The target is an HNH nuclease domain-containing protein from Gammaproteobacteria.

Target sequence: MKIWKETKYEYYVVSNEGDVFNTKTETLLKLTPSKSNGYYKVTLSVKGGDSRTVEVHRLIAETFIERDESLKLVVDHIDGNPLNNHVDNLQWITQKENMAKAKNKRSWNRFTEEEKVQIIDAWNTGKYSYIGITSYFNQLWNRNTTRHSYTRIIKQA

Starting nanobody, numbered sequentially along the chain: DVQLVESGGGLVNPGGSLRLSCAASGRTSSIYTMGWFRQAPGKEREFVVAIRGDEIFADAVSLEGRFTISRDNAKNTVYLQINSLRPEDTAVYYCASSTRRNSWLPFKPGDYDYWGQGTLVTVSS

Predicted structure:
Amino acid sequence: MKIWKETKYEYYVVSNEGDVFNTKTETLLKLTPSKSNGYYKVTLSVKGGDSRTVEVHRLIAETFIERDESLKLVVDHIDGNPLNNHVDNLQWITQKENMAKAKNKRSWNRFTEEEKVQIIDAWNTGKYSYIGITSYFNQLWNRNTTRHSYTRIIKQA
Amino acid sequence: DVQLVESGGGLVNPGGSLRLSCAASGRTSSIYTMGWFRQAPGKEREFVVAIRGDEIFADAVSLEGRFTISRDNAKNTVYLQINSLRPEDTAVYYCASSTRRNSWLPFKPGDYDYWGQGTLVTVSS
Repeated sequence: MKIWKETKYEYYVVSNEGDVFNTKTETLLKLTPSKSNGYYKVTLSVKGGDSRTVEVHRLIAETFIERDESLKLVVDHIDGNPLNNHVDNLQWITQKENMAKAKNKRSWNRFTEEEKVQIIDAWNTGKYSYIGITSYFNQLWNRNTTRHSYTRIIKQA
Repeated sequence: DVQLVESGGGLVNPGGSLRLSCAASGRTSSIYTMGWFRQAPGKEREFVVAIRGDEIFADAVSLEGRFTISRDNAKNTVYLQINSLRPEDTAVYYCASSTRRNSWLPFKPGDYDYWGQGTLVTVSS
């Protein structure tokens, strides 16, 4: 069932499905991912004529999910998809837990054994520099991985 | 015209529960939204919860999981279940209905066309 709740911001309500609605203008806010971190952000008009840009996932979690306010908490997307702001996909975690989760996610950016073989095979052809291998496989695999990561694979072979 | 009659108010100890009822009569087929408001002494009337079709509308303060709206369409009645009552829940509780079918969200008293006379809930030690 879809549930709408008033937020702490006058004129703004949110749904458990990740919607943000302005009750004064009677409009559903358009959600656009930030280029810097991929989170949805919205700009809210606040009392006194100022505006405030907030992350949608935090606004939803603050409205729907109780937390221990004595702890320094951030909002986590359980499935790892920053565009999925359904309440069931959000949870409060500590900054330490968030950093540990991000570290584990970066280790998942490691190359698979099949990918390592392909990198080593391409190097052994003699046709690529370290920069060339990095460009080729980043484009092929749609990755933004440093030259250092590729060089490490080649040197450890 | 639509008439709304609330019932179920009374005196309750802290931590107790009440179920409020709002029976609608008259041109009930025109009703689109039904909701609950409350007014504490010296305060403005505030939104509690509403139901419209398959959507629920609630404010953040009332939603510590203590206020639940339900509907019996056969009886044209909505219910407000209030659990874990606190002294700050003391108020006159009003049922309201709207016949409007636009896309606005029904969080304000001005969104409602018909009102009951209210039922008093008092929470004391």

All structures and effects here come from comparing computed interfaces, not from measurements.

## Mutant 1

Q: In the binder's CDR2, Ile56 packs against target Met1 and forms backbone hydrogen bonds with Lys2 and Trp4. What does Ile56 to Asn do?

A: Computed binding goes down sharply, and no reliable pose emerges. Asparagine may suit this strand-like pairing poorly.

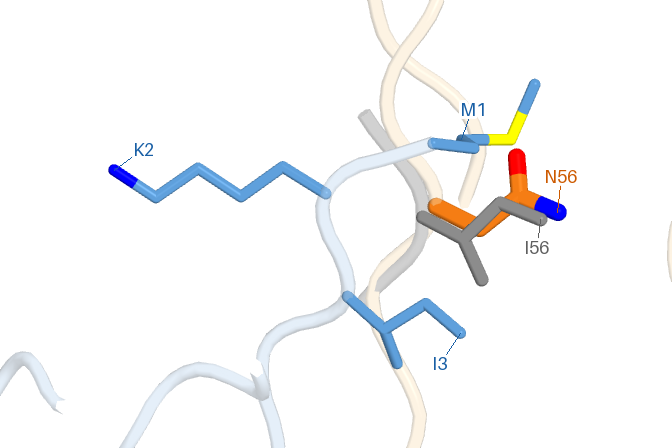
Ile56 to Asn on the earlier pose, by target Met1, Lys2 and Ile3, with the old side chain gray, the new orange and the target blue. Dashes in these pictures mark polar contacts in a single prediction; the text counts only contacts that most of the models share.

## Mutant 2

Q: Binder Glu55 contacts target Lys2 and hydrogen-bonds to Trp4. In CDR3, Ser103 grazes target Phe21, and Leu105 lies against Trp4 and Phe21. What follows from Glu55 to Thr, Ser103 to Val and Leu105 to Phe?

A: Predicted affinity barely moves. Phe105 additionally reaches target Val13 and Thr23, but Thr55 lacks the hydrogen bond and Val103 has no lasting contact. Gains and losses may cancel.

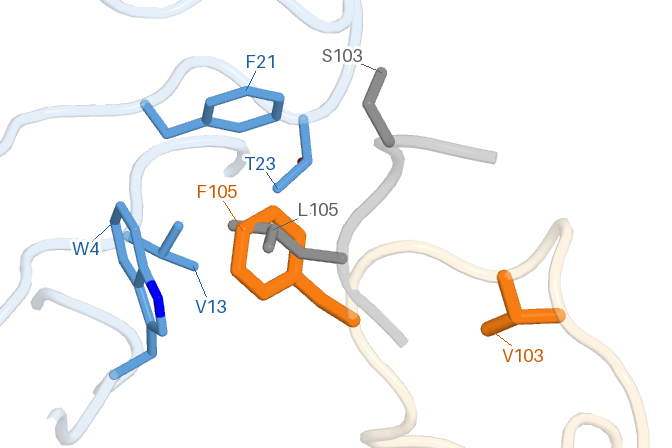
Leu105 to Phe and Ser103 to Val, with target Trp4, Val13, Phe21 and Thr23.

## Mutant 3

Q: Binder Phe57 rests on target Trp4, Trp104 on Glu26, and Phe107 on Trp4, Glu6 and Val13. How do Phe57 to Asp, Trp104 to Ala and Phe107 to Met fare?

A: The predicted loss is large, with no dependable pose. Removing these rings probably strips away nonpolar packing, though no single swap can be blamed.

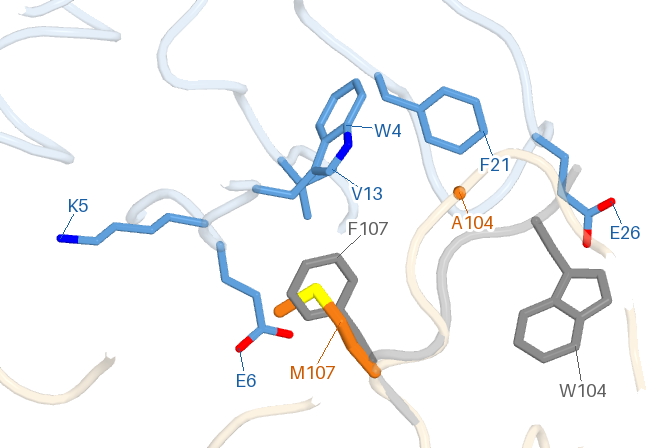
Phe107 to Met and Trp104 to Ala on the earlier pose, with target Trp4, Val13 and Glu26.

## Mutant 4

Q: Binder Ser103 only brushes target Phe21. What about Ser103 to Leu?

A: Computed binding holds level. Leucine finds no consistent partner, so its extra nonpolar surface apparently goes unused.

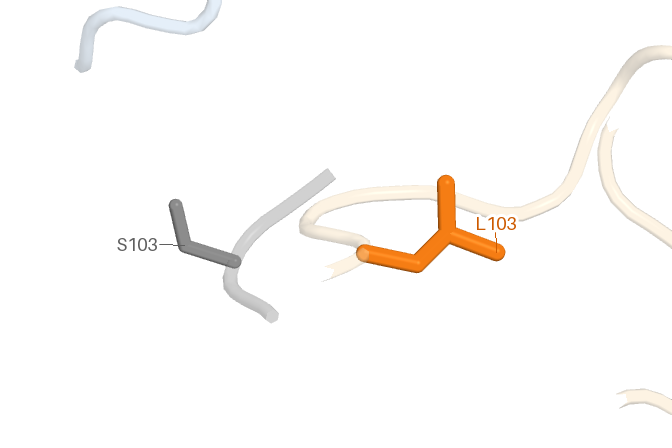
Ser103 to Leu, with the old binder laid onto the new pose and no target residue close enough to draw.

## Mutant 5

Q: Binder Asp59 sits near target Glu6, also negative. What does Asp59 to Asn bring?

A: The modelled interface is about as good as before. Asn59 skims Glu6, and binder Ala58 picks up target Lys5. The repulsion was probably minor.

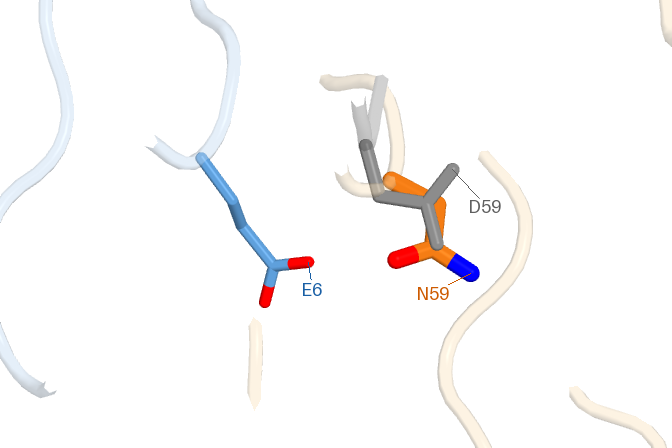
Asp59 to Asn beside target Glu6.

## Mutant 6

Q: Binder Asp54 grazes target Met1 and Lys2, Glu55 engages Lys2 and Trp4, and Phe107 covers Trp4, Glu6 and Val13. What do Asp54 to Gly, Glu55 to Ser and Phe107 to Leu do?

A: Predicted affinity decreases steeply, and the binder's placement becomes uncertain. Losing the ring at 107 could contribute, as could trimming CDR2.

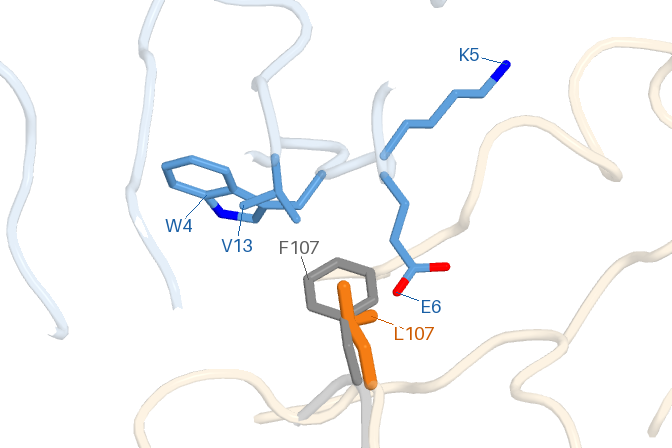
Phe107 to Leu on the earlier pose, with target Trp4, Lys5, Glu6 and Val13.

## Mutant 7

Q: What happens with Phe107 to Ile alone, at the binder's contact with target Trp4, Glu6 and Val13?

A: This swap is predicted to diminish binding greatly, leaving no trustworthy pose. Being nonpolar seems insufficient: a branched chain may fit badly where a flat ring lay.

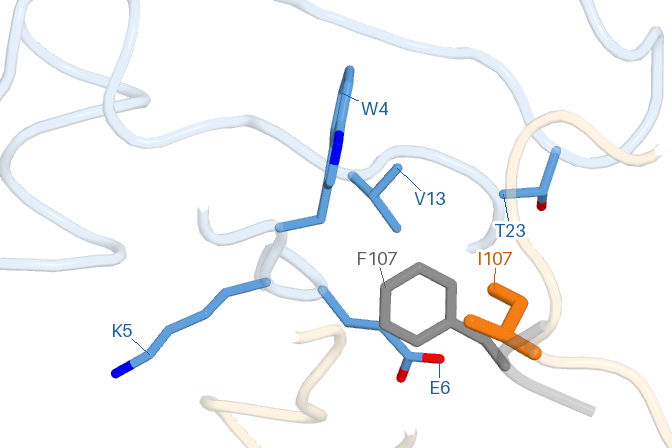
Phe107 to Ile, with target Trp4, Glu6, Val13 and Thr23.

## Mutant 8

Q: Binder Asp54 is just within reach of target Met1 and Lys2. What is the effect of Asp54 to Glu?

A: There is no clear predicted change. Binder Ala58 gains target Lys5, but the longer acid remains as peripheral as the shorter one.

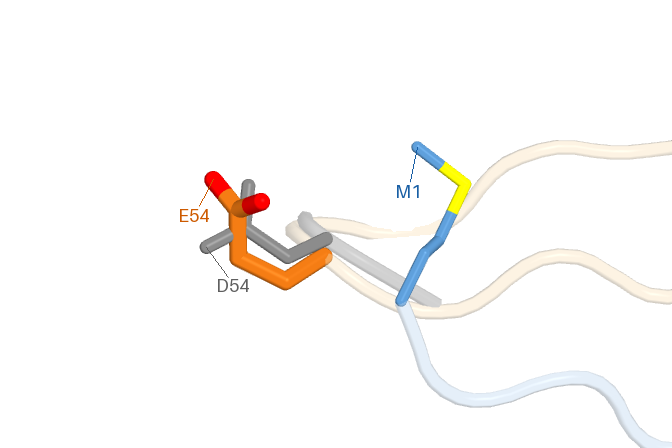
Asp54 to Glu near target Met1.

## Mutant 9

Q: Phe107 to Gly removes the binder side chain lying on target Trp4, Glu6 and Val13. How does this mutant do?

A: Computed binding goes down, though less than with isoleucine. Gly107 makes no stable contact and binder Leu105 leaves target Phe21, while binder Trp104 gains Trp4 and Phe21. That rearrangement may partly compensate.

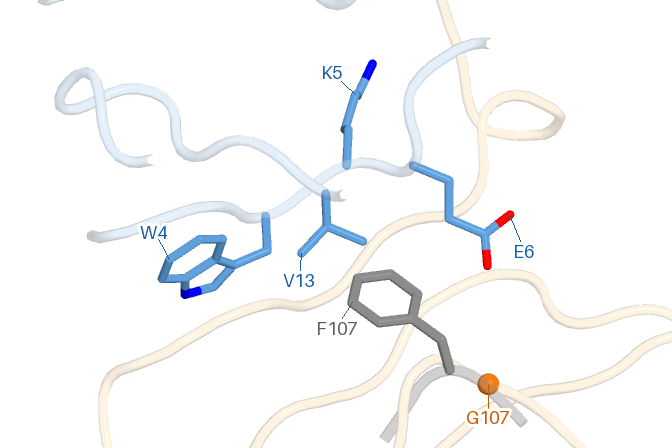
Phe107 to Gly, with target Trp4, Lys5, Glu6 and Val13.

## Mutant 10

Q: Binder Glu55 and Ile56 line target Met1, Lys2 and Trp4, while Leu105 meets Trp4 and Phe21. What comes of Glu55 to Asn, Ile56 to Tyr and Leu105 to Pro?

A: The modelled interface deteriorates severely, with no settled pose. Both loops change, and proline could distort CDR3, but the cause is unresolved.

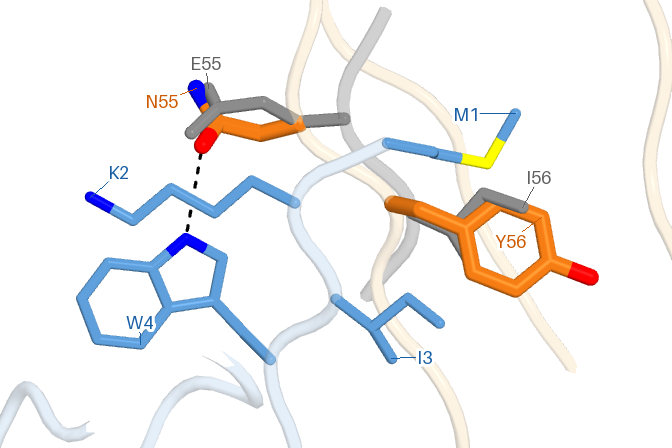
Ile56 to Tyr and Glu55 to Asn, with target Met1, Lys2, Ile3 and Trp4.

## Mutant 11

Q: Binder Ile56 packs against target Met1, Ala58 pairs with the backbone of Trp4 and Glu6, and Leu105 touches Trp4 and Phe21. What about Ile56 to Gly, Ala58 to Tyr and Leu105 to Phe?

A: The result is a predicted loss. Gly56 keeps its backbone bonds but loses target Met1. Tyr58 reaches target Ile3 and Lys5 but drops the Glu6 bond, and Phe105 adds Val13 and Thr23. The CDR2 losses may outweigh the new packing.

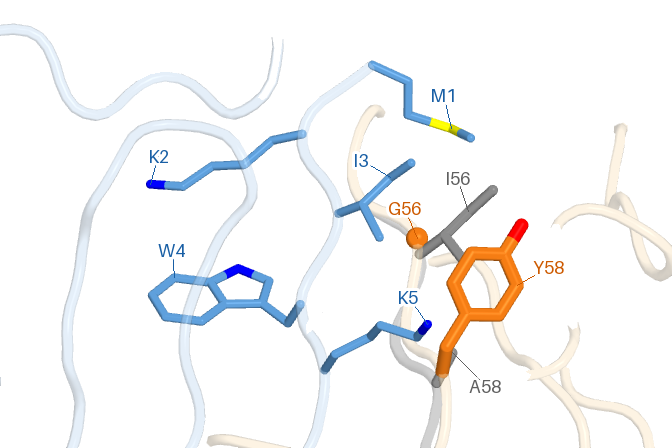
Ile56 to Gly and Ala58 to Tyr along target Met1 through Lys5.

## Mutant 12

Q: Binder Asp54 skims target Met1 and Lys2, Ala58 bonds to Trp4 and Glu6, and Leu105 contacts Trp4 and Phe21. How do Asp54 to Ile, Ala58 to Asn and Leu105 to Tyr fare?

A: Predicted affinity decreases greatly, and no convincing pose remains to show which swap is responsible.

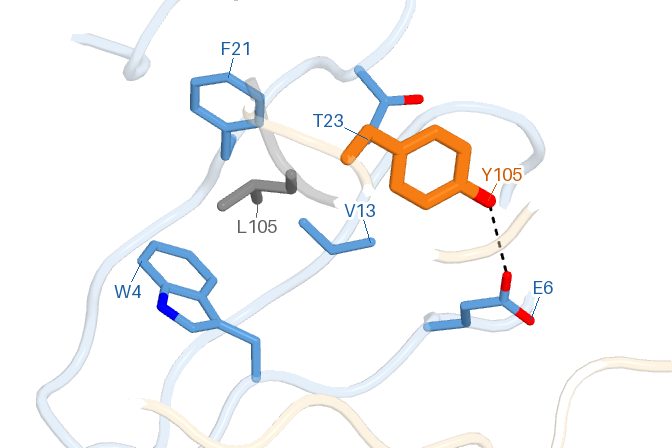
Leu105 to Tyr, with target Trp4, Val13, Phe21 and Thr23.

## Mutant 13

Q: Binder Ile56 packs against target Met1, and Phe57 and Leu105 against Trp4. What follows from Ile56 to Ala, Phe57 to Leu and Leu105 to Gln?

A: Computed binding goes far down, and the pose is unreliable. Each swap reduces nonpolar surface, which probably matters around these target residues.

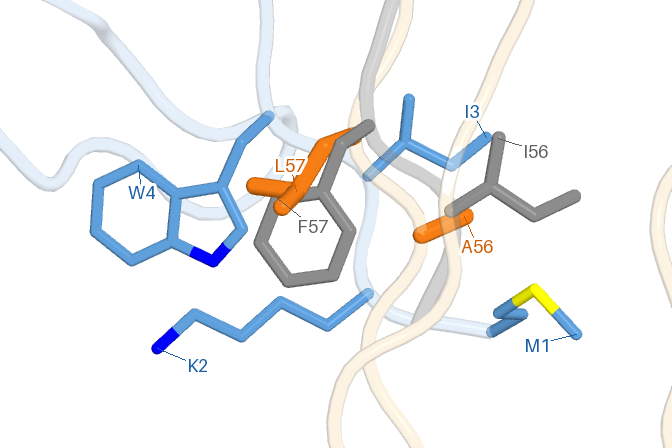
Ile56 to Ala and Phe57 to Leu, with target Met1, Lys2, Ile3 and Trp4.

## Mutant 14

Q: Binder Phe57 and Leu105 touch target Trp4, and Lys108 forms a salt bridge with Glu6. What do Phe57 to Leu, Leu105 to Phe and Lys108 to Tyr do?

A: They bring a large predicted loss and no credible pose. Phe105 was tolerated in mutant 2, so suspicion falls on the lost ring at 57 or the lost salt bridge.

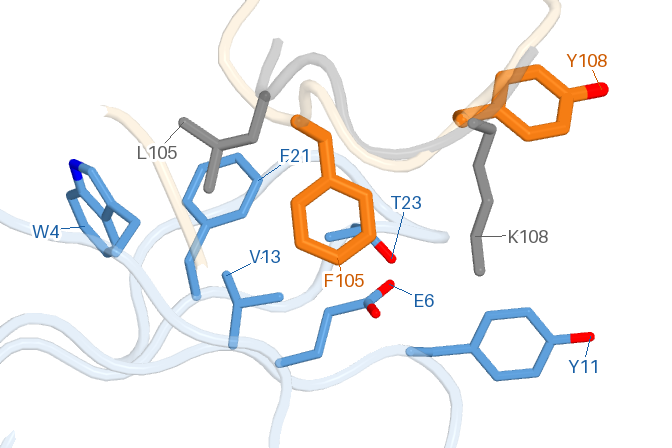
Leu105 to Phe and Lys108 to Tyr on the earlier pose, with target Trp4, Glu6, Tyr11 and Phe21.

## Mutant 15

Q: Binder Leu105 lies against target Trp4 and Phe21. What does Leu105 to Tyr do alone?

A: Predicted affinity increases, and this mutant replaces the start as the best design so far. Tyr105 packs against target Thr23 instead, while binder Trp104 now covers Trp4 and Phe21 and Ala58 gains Lys5. The rings may share this surface better. Mutant 12's loss therefore probably involved its other swaps.

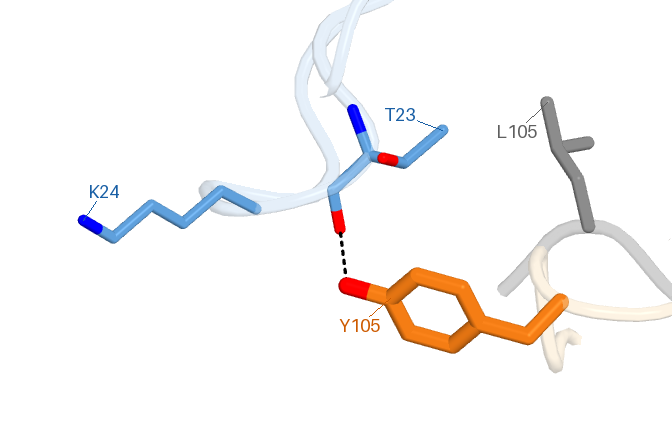
Leu105 to Tyr by target Thr23 and Lys24, with the old binder laid onto the new pose.

## Mutant 16

Q: In the best design so far, Ala58 bonds to target Trp4's backbone and touches Lys5, Trp104 covers Trp4 and Phe21, and Tyr105 meets Thr23. What about Ala58 to Gly, Trp104 to Phe and Tyr105 to Trp?

A: The modelled interface improves greatly, and all three swaps are carried forward. Trp105 spans target Trp4, Lys5, Glu6, Val13 and Thr23 and hydrogen-bonds to Glu6. Phe104 retains the packing and adds a backbone hydrogen bond to target Glu26. Gly58 keeps its bond, although it, Leu63 and Phe107 lose target Lys5. Tryptophan's broad ring and polar NH plausibly suit this mixed surface, but no swap is isolated.

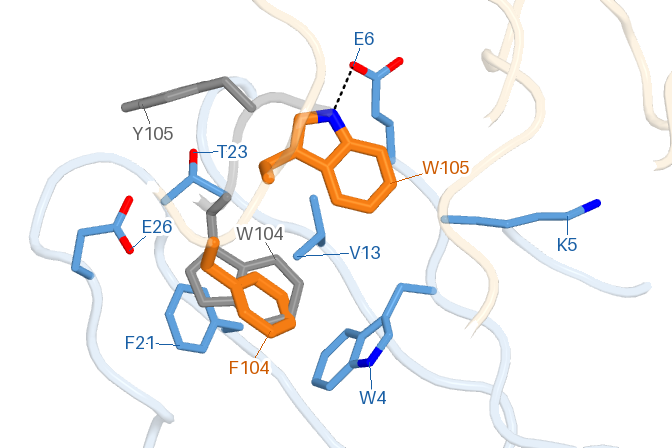
Tyr105 to Trp and Trp104 to Phe, with target Trp4, Glu6, Val13, Phe21, Thr23 and Glu26.

## Mutant 17

Q: In the best design so far, Glu55 engages target Lys2 and Trp4, Phe57 rests on Trp4, and Ser103 grazes Glu26. How do Glu55 to Ala, Phe57 to Tyr and Ser103 to Gln fare?

A: They are predicted to diminish binding sharply. Tyr57 still meets target Trp4, but Ala55 loses the hydrogen bond and Gln103 finds no regular partner. Binder Phe104 loses target Trp4, Phe21 and Glu26, suggesting that CDR3 shifts.

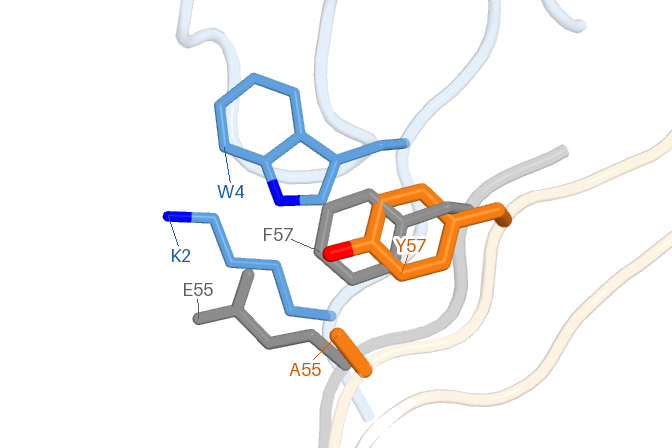
Glu55 to Ala and Phe57 to Tyr, with target Lys2 and Trp4.

## What the target wants

Mutant 16 is the best overall, carrying Ala58 to Gly, Trp104 to Phe and Leu105 to Trp. Its predicted binding is far above the start's, with a confidently modelled interface.

Final sequence: DVQLVESGGGLVNPGGSLRLSCAASGRTSSIYTMGWFRQAPGKEREFVVAIRGDEIFGDAVSLEGRFTISRDNAKNTVYLQINSLRPEDTAVYYCASSTRRNSFWPFKPGDYDYWGQGTLVTVSS

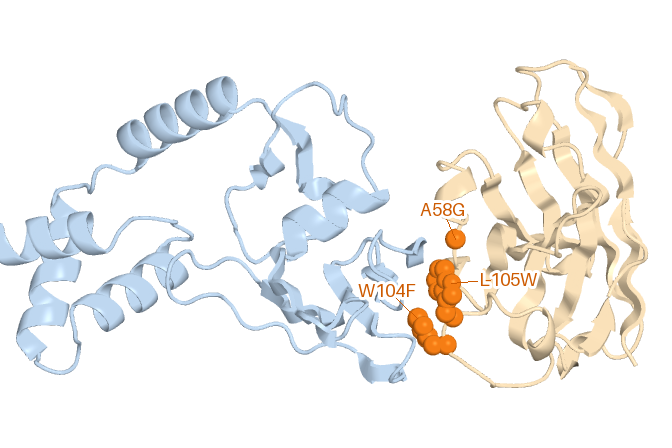
The final complex, target pale blue and binder pale orange, with changed side chains as orange spheres.

The predictions favor a binder built around target Trp4. In CDR2, they favor backbone pairing through 56 and 58, with nonpolar Ile56 against target Met1 and Ile3, a small residue at 58, Phe57 against Trp4, and Glu55 beside Lys2. In CDR3, they favor aromatic rings: Phe104 over target Trp4 and Phe21, and Trp105 reaching Glu6, Val13 and Thr23.

They disfavor asparagine at 56 and isoleucine or glycine at 107, although Phe107 was tested only before CDR3 was remodelled and is not among the final design's main contacts. The lone swaps at 54, 59 and 103 offer no clear predicted gain.